The target is a carrier domain-containing protein from Bacillota.

Target sequence: MRPETAGGDAMMMGDDVIRDLLVQVCGTREALRPGADLLEEGILDSLAMIDLLEGLEDLGIQIQPTRVPRDAFRTVEGILTLCRQAEKQE

Starting binder: PSPRRRRLVARARPEVLRGFAEVLRPLFAAAGSDEEAIRLFREALPAMYERFVGGARSGEEFRAKERIFEQFKSKFNTPRGARIFLYFSQ

Co-folded model of the target and the binder:
Amino acid sequence: MRPETAGGDAMMMGDDVIRDLLVQVCGTREALRPGADLLEEGILDSLAMIDLLEGLEDLGIQIQPTRVPRDAFRTVEGILTLCRQAEKQE
Amino acid sequence: PSPRRRRLVARARPEVLRGFAEVLRPLFAAAGSDEEAIRLFREALPAMYERFVGGARSGEEFRAKERIFEQFKSKFNTPRGARIFLYFSQ
């Protein structure tokens, strides 16, 4: 356990790990650029989406992409929000 | 670990992914089950490969297209990947 981690232990695993996953599946740090539209710019394409959702499941985060608005996947903020919502439904 | 120098991951153009989806969509529509659709898809893979990769005009282009096709192919070990792909490849 690392007490130097901000945000408390129970919730610390979400955002930075998810950002790393997003960069990995998209193959570019442009996936994290503030204001980036991941869908319009082609950064998060359908192949990267599959990898993202599988990677999130490996982290214990289950998202049903057909049950949420597509617009939620346009931005890093939207993706982080989806992940937080999935964690709250425990 | 996140590769810092892998920003040049080859990406499929939207029309390429739409073309792959055009092959898959009727297979899913005609099949009696997701398992059957995947089996029919796998029978189509050689022709899809030749059409997408066979047009390459240089070794660099060939490697990039082959990487994209391999990423595409690897997503369809389950019907879930295919459904996500079709949903996001409009």

All structures and binding outcomes here are computational predictions, and none has been measured.

## Variant 1

Q: What does Y87→R/S89→N do to the starting binder?

A: The pair is predicted to be harmless, with no clear gain. In helix 4, Y87 rests against target T66, while arginine also reaches the backbone of target P65 and V68. In the adjoining loop, N89 loses serine's hydrogen bond to target S46, perhaps offsetting this. The start remains the working design.

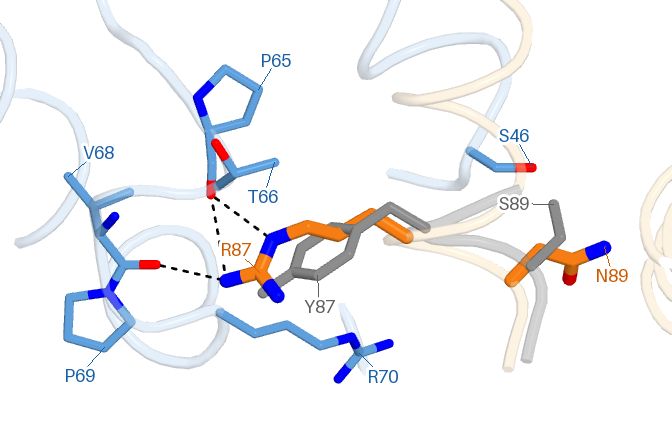
Y87→R/S89→N near target S46, P65, T66 and V68, with old side chains gray, new ones orange and target residues blue. Dashes in these pictures mark polar contacts in a single prediction; the description keeps to bonds found in a majority of the models.

## Variant 2

Q: How does F72→R in helix 3 fare?

A: It is predicted to be harmful and is dropped. F72 lies against target L47, whereas the arginine variant cannot be placed reliably. A charged group probably suits this hydrophobic neighbor poorly.

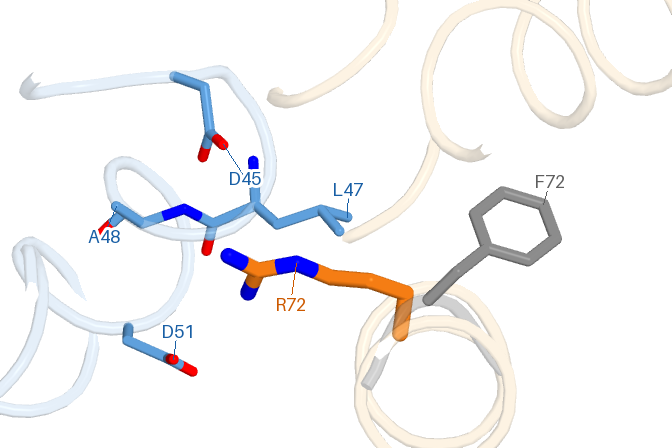
F72→R, laid onto the earlier pose, near target D45, L47 and D51.

## Variant 3

Q: What follows from F88→Q in helix 4?

A: The predicted effect is harmful, so F88 stays. Its ring touches target S46, M49, P65, R70 and F73, and with glutamine no dependable binding arrangement emerges. This partly hydrophobic patch seems to need a broad nonpolar side chain.

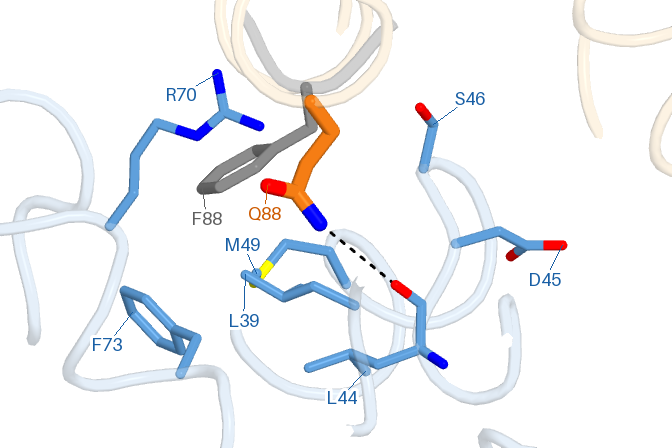
F88→Q beside target S46, M49, R70 and F73.

## Variant 4

Q: What happens with L17→S/F72→R?

A: This pair is predicted to be harmful and is set aside. Binder L17, in helix 1, contacts target D45 and L47, and F72 meets that same leucine. With both made polar, the binder's placement is uncertain. F72→R alone already has this effect, leaving serine's share unknown.

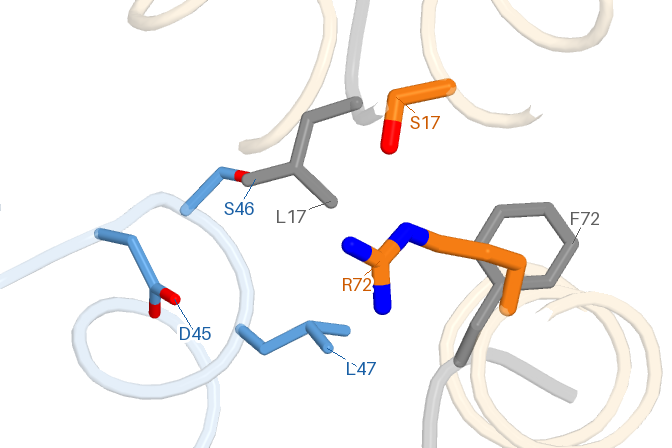
L17→S/F72→R near target D45, S46 and L47.

## Variant 5

Q: How does helix 4 respond to I84→N/F88→S?

A: The combination is predicted to be harmful and is not kept. Binder I84 covers target I50 and L53, while F88 covers the patch around target M49. No convincing complex is modelled with the polar replacements, plausibly because too much hydrophobic surface is gone.

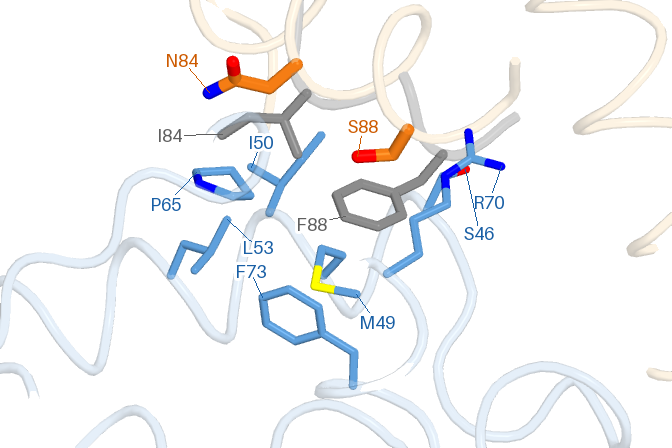
I84→N/F88→S, laid onto the earlier pose, near target M49, I50, L53 and F73.

## Variant 6

Q: What is the effect of L17→I/Y87→F?

A: It is predicted to be harmless, and the working design stands. I17 keeps leucine's contact with target D45 but not L47. Without its hydroxyl, the ring at position 87 meets target R70 instead of T66. Salt bridges also appear from binder R13 to target D45 and binder K75 to target E54, without net benefit.

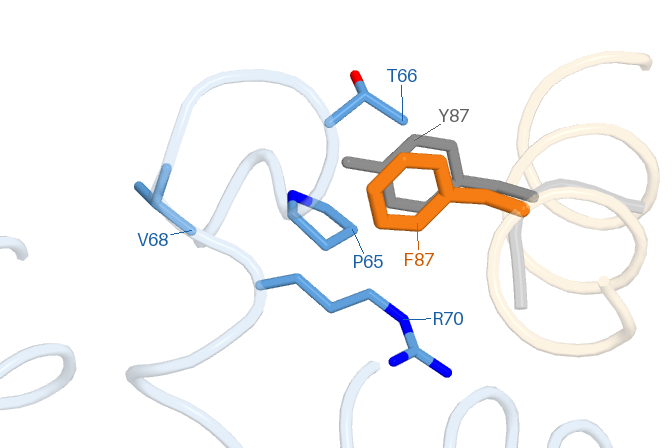
Y87→F beside target P65, T66, V68 and R70.

## Variant 7

Q: What does K75→Y in helix 3 do?

A: Tyrosine is predicted to be harmful here, so lysine stays. K75 lies along target L47 and I50 and forms a salt bridge with target D51. The variant has no reliable placement, possibly because a neutral ring cannot replace that charge pairing.

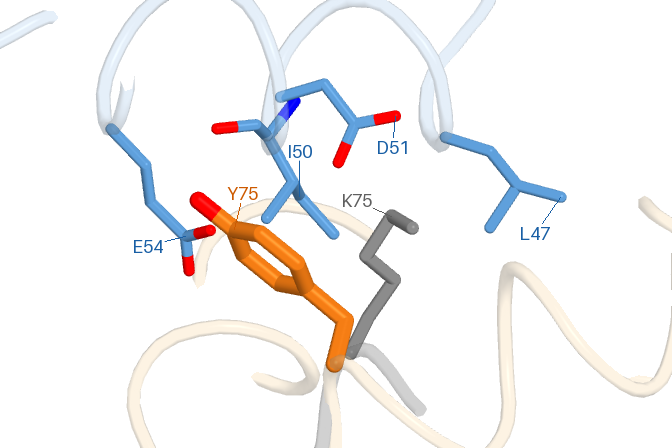
K75→Y, laid onto the earlier pose, near target L47, I50, D51 and E54.

## Variant 8

Q: How does R7→P/I68→H compare?

A: The pair is predicted to be harmless but is not adopted. Position 7, in helix 1, has no consistent target contact either way. Binder I68, in helix 3, only grazes target L47, and histidine makes no lasting contact. Proline often disrupts helices but may be tolerated this near the chain's start.

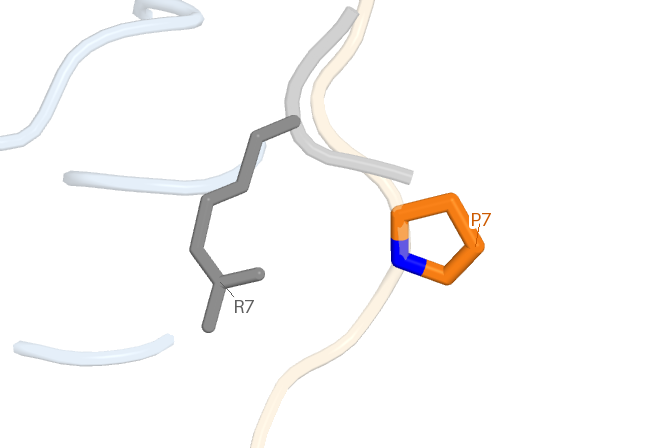
R7→P, with the old binder laid onto the new pose and no target residue close enough to draw.

## Variant 9

Q: What comes of F72→I/G81→N?

A: Predicted to be very helpful, this variant becomes the working design. Isoleucine preserves the hydrophobic contact with target L47. In helix 4, G81 scarcely reaches target I50, whereas asparagine sits against it and hydrogen-bonds to target E54. These added contacts could explain the gain, though neither substitution is tested alone.

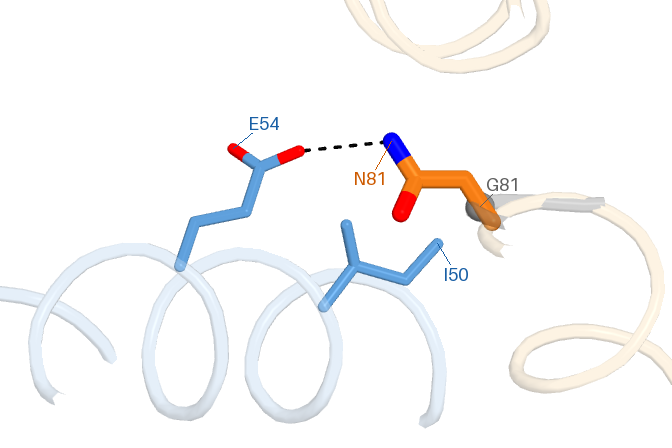
G81→N beside target I50 and E54.

## Variant 10

Q: What does F85→L/Y87→F do in helix 4?

A: It is predicted to be harmless, leaving the working design unchanged. F85 contacts target S46, L47 and I50. Leucine retains only target S46, adding a backbone hydrogen bond, while F87 still meets target T66 and R70. Binder R13 gains a salt bridge to target D45 as binder N81 loses its bond to target E54, so the changes may balance.

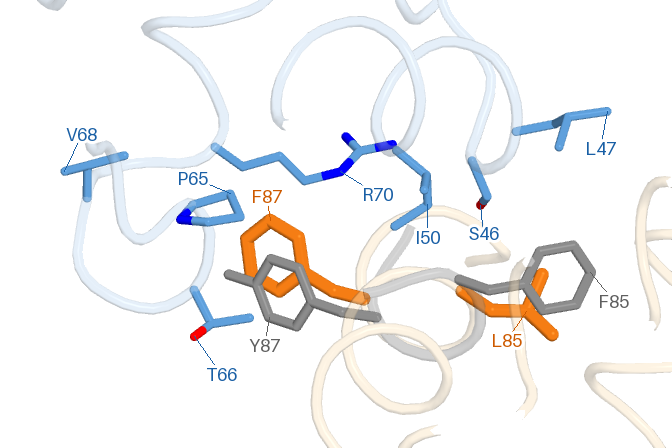
F85→L/Y87→F near target S46, L47, T66 and R70.

## Variant 11

Q: How does L17→S/F85→L fare?

A: This pair is predicted to be very harmful and is discarded. Serine hardly reaches target D45 and L47, which L17 covers, L85 only brushes target S46, and the binder shifts. Since F85→L is tolerated in variant 10, losing hydrophobic bulk at position 17 is the likelier cause, although the two may act together.

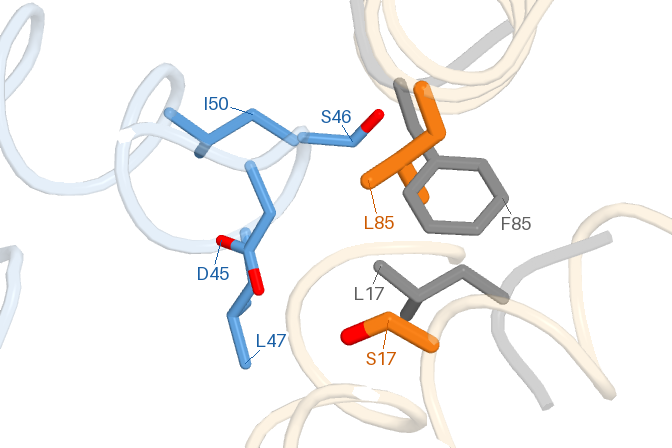
L17→S/F85→L near target D45, S46, L47 and I50.

## Variant 12

Q: What happens with F88→M?

A: Methionine is predicted to be harmful, and F88 is retained. The flexible chain keeps the ring's contacts with target S46 and M49 but misses target P65 and F73. Hydrophobicity alone appears insufficient without the ring's breadth.

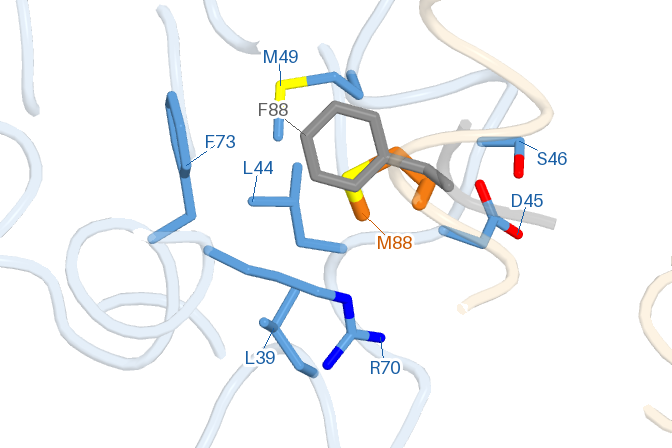
F88→M beside target S46, M49, R70 and F73.

## Variant 13

Q: What follows from R11→I in helix 1?

A: The substitution is predicted to be helpful and joins the working design. R11 hydrogen-bonds to the backbone of target G42, while isoleucine has no persistent partner on the target. Binder R13 gains contacts with target D45 and L47, and binder K75 with target E54. These also arise in variants 11 and 12, so the contacts do not explain the gain.

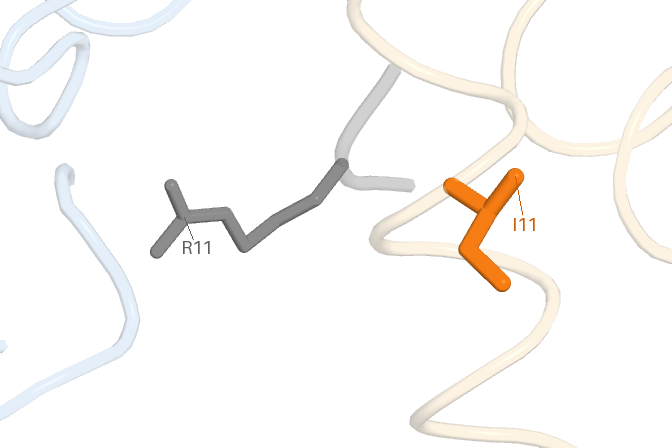
R11→I, with the old binder laid onto the new pose and no target residue near enough to show.

## Variant 14

Q: What does F76→L do in the loop after helix 3?

A: Leucine is predicted to be helpful and is carried forward. Both side chains merely skim target I50. Binder Y87 gains a contact with target R70, but nothing at position 76 clearly accounts for the improvement.

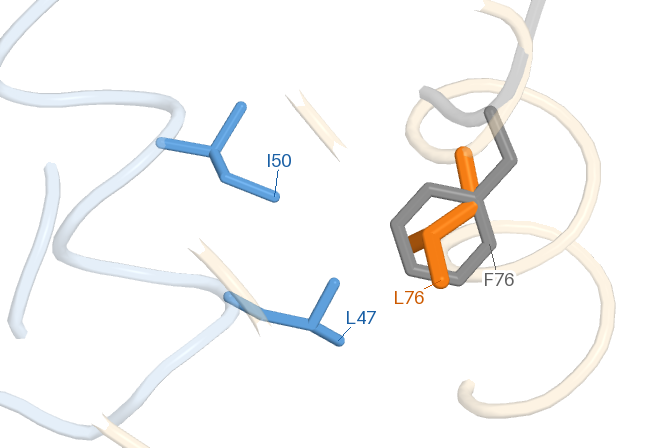
F76→L near target L47 and I50.

## Variant 15

Q: How does Q71→A in helix 3 compare?

A: The predicted effect is harmless, and the working design keeps Q71. Alanine gives up most of glutamine's contact with target L47, suggesting that this contact is dispensable or offset by a new hydrogen bond from binder S89 to target S46.

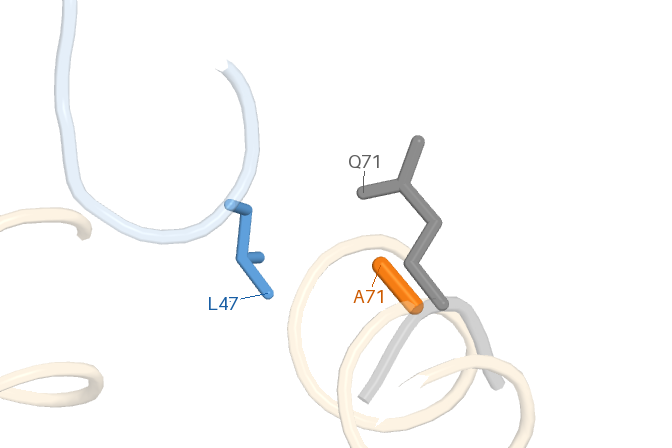
Q71→A beside target L47.

## Variant 16

Q: What is the effect of K75→I?

A: It is predicted to be very harmful and is rejected. Isoleucine still touches target I50 but loses target L47 and the salt bridge to target D51. The binder shifts, and its R13 parts from target D45. Together with K75→Y, this points to a need for a long, positively charged side chain.

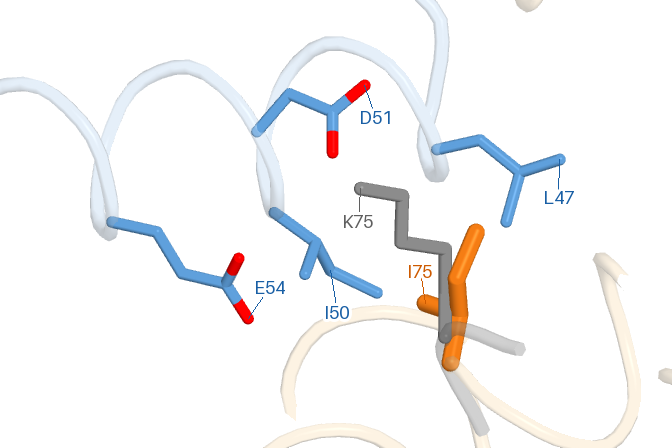
K75→I near target L47, I50, D51 and E54.

## Variant 17

Q: What does L17→I do on its own?

A: It is predicted to be harmless, and L17 stays. Isoleucine again holds target D45 while losing target L47, so a similarly sized hydrophobic residue seems sufficient.

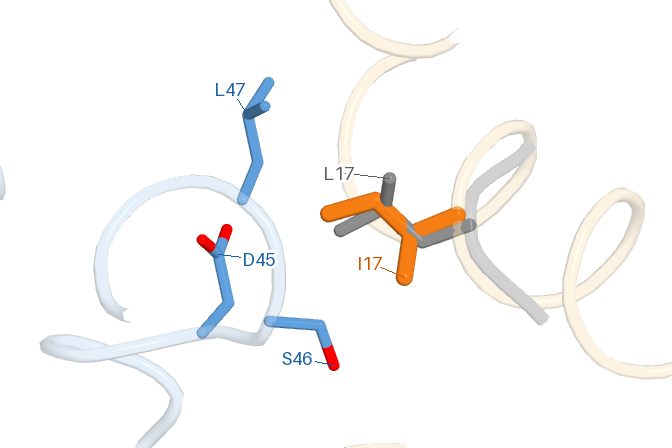
L17→I beside target D45, S46 and L47.

## Variant 18

Q: What comes of R13→Y/N81→G?

A: The pair is predicted to be very harmful and is dropped. In helix 1, tyrosine still meets target L47 but replaces arginine's salt bridge to target D45 with a hydrogen bond. Glycine loses asparagine's bond to target E54 and most contact with target I50. Either loss could matter, and this variant cannot separate them.

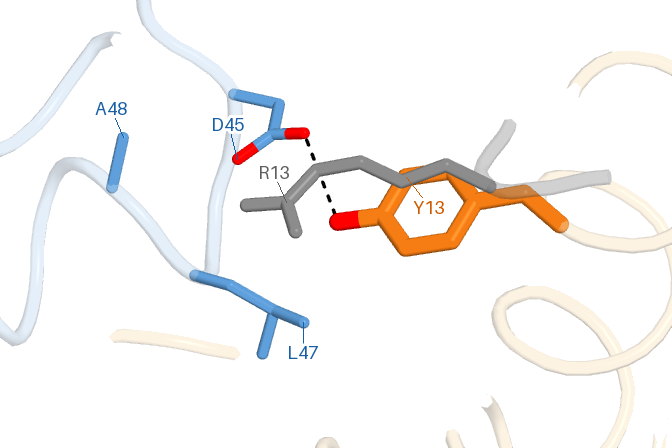
R13→Y beside target D45, L47 and A48.

## Variant 19

Q: How does helix 3 respond to Q71→Y/I72→A?

A: The combination is predicted to be helpful and becomes the working design. Y71 keeps glutamine's contact with target L47 and also rests against target D51, hydrogen-bonding to it. A72 largely relinquishes isoleucine's contact with target L47. The smaller neighbor may make room for the ring, but the credit belongs to the pair.

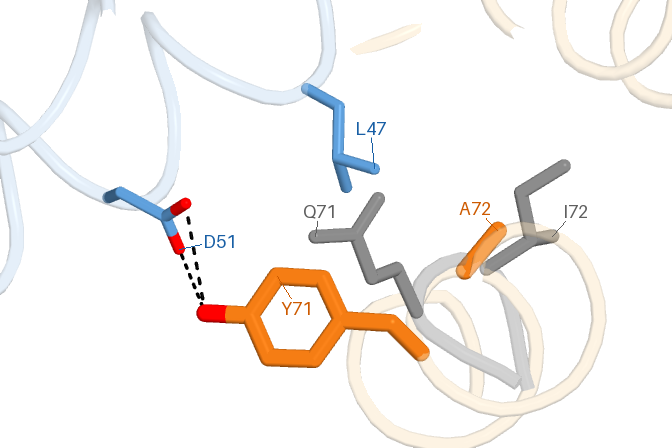
Q71→Y/I72→A near target L47 and D51.

## What this target wants

The best design overall carries R11→I/Q71→Y/F72→A/F76→L/G81→N and is predicted to bind far better than the start.

Final binder: PSPRRRRLVAIARPEVLRGFAEVLRPLFAAAGSDEEAIRLFREALPAMYERFVGGARSGEEFRAKERIFEYAKSKLNTPRNARIFLYFSQ

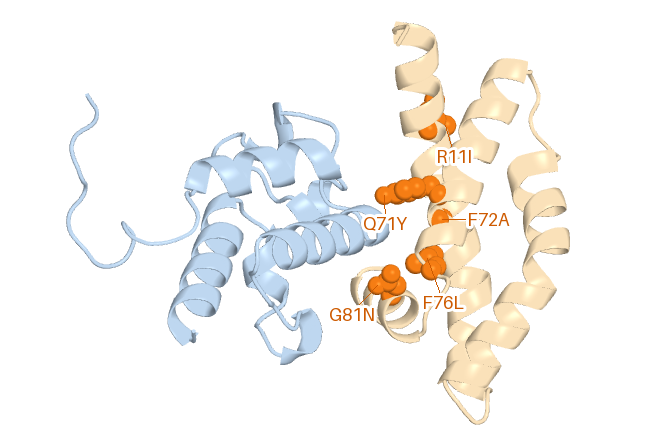
The whole final complex, with the target pale blue, the binder pale orange and side chains that differ from the start as orange spheres.

The predictions favor hydrophobic cover across the target's nonpolar surface: a phenylalanine ring at binder position 88 against target M49, P65 and F73, binder I84 over target I50 and L53, and leucine or isoleucine at binder position 17.

Around this core, they favor partners for the target's acidic residues. Binder R13 pairs with target D45, binder K75 with target D51 and E54, and binder R80, which is never varied, with target E57. Binder N81 and Y71 add hydrogen bonds to target E54 and D51 respectively, though each arrives alongside another substitution. Binder I11 and L76 are preferred for unclear reasons, while position 87 tolerates several side chains.

The predictions argue against arginine at binder position 72, removing the charge at 75 and replacing the ring at 88. On the less direct evidence of paired substitutions, they also discourage serine at 17 and giving up R13 and N81 together.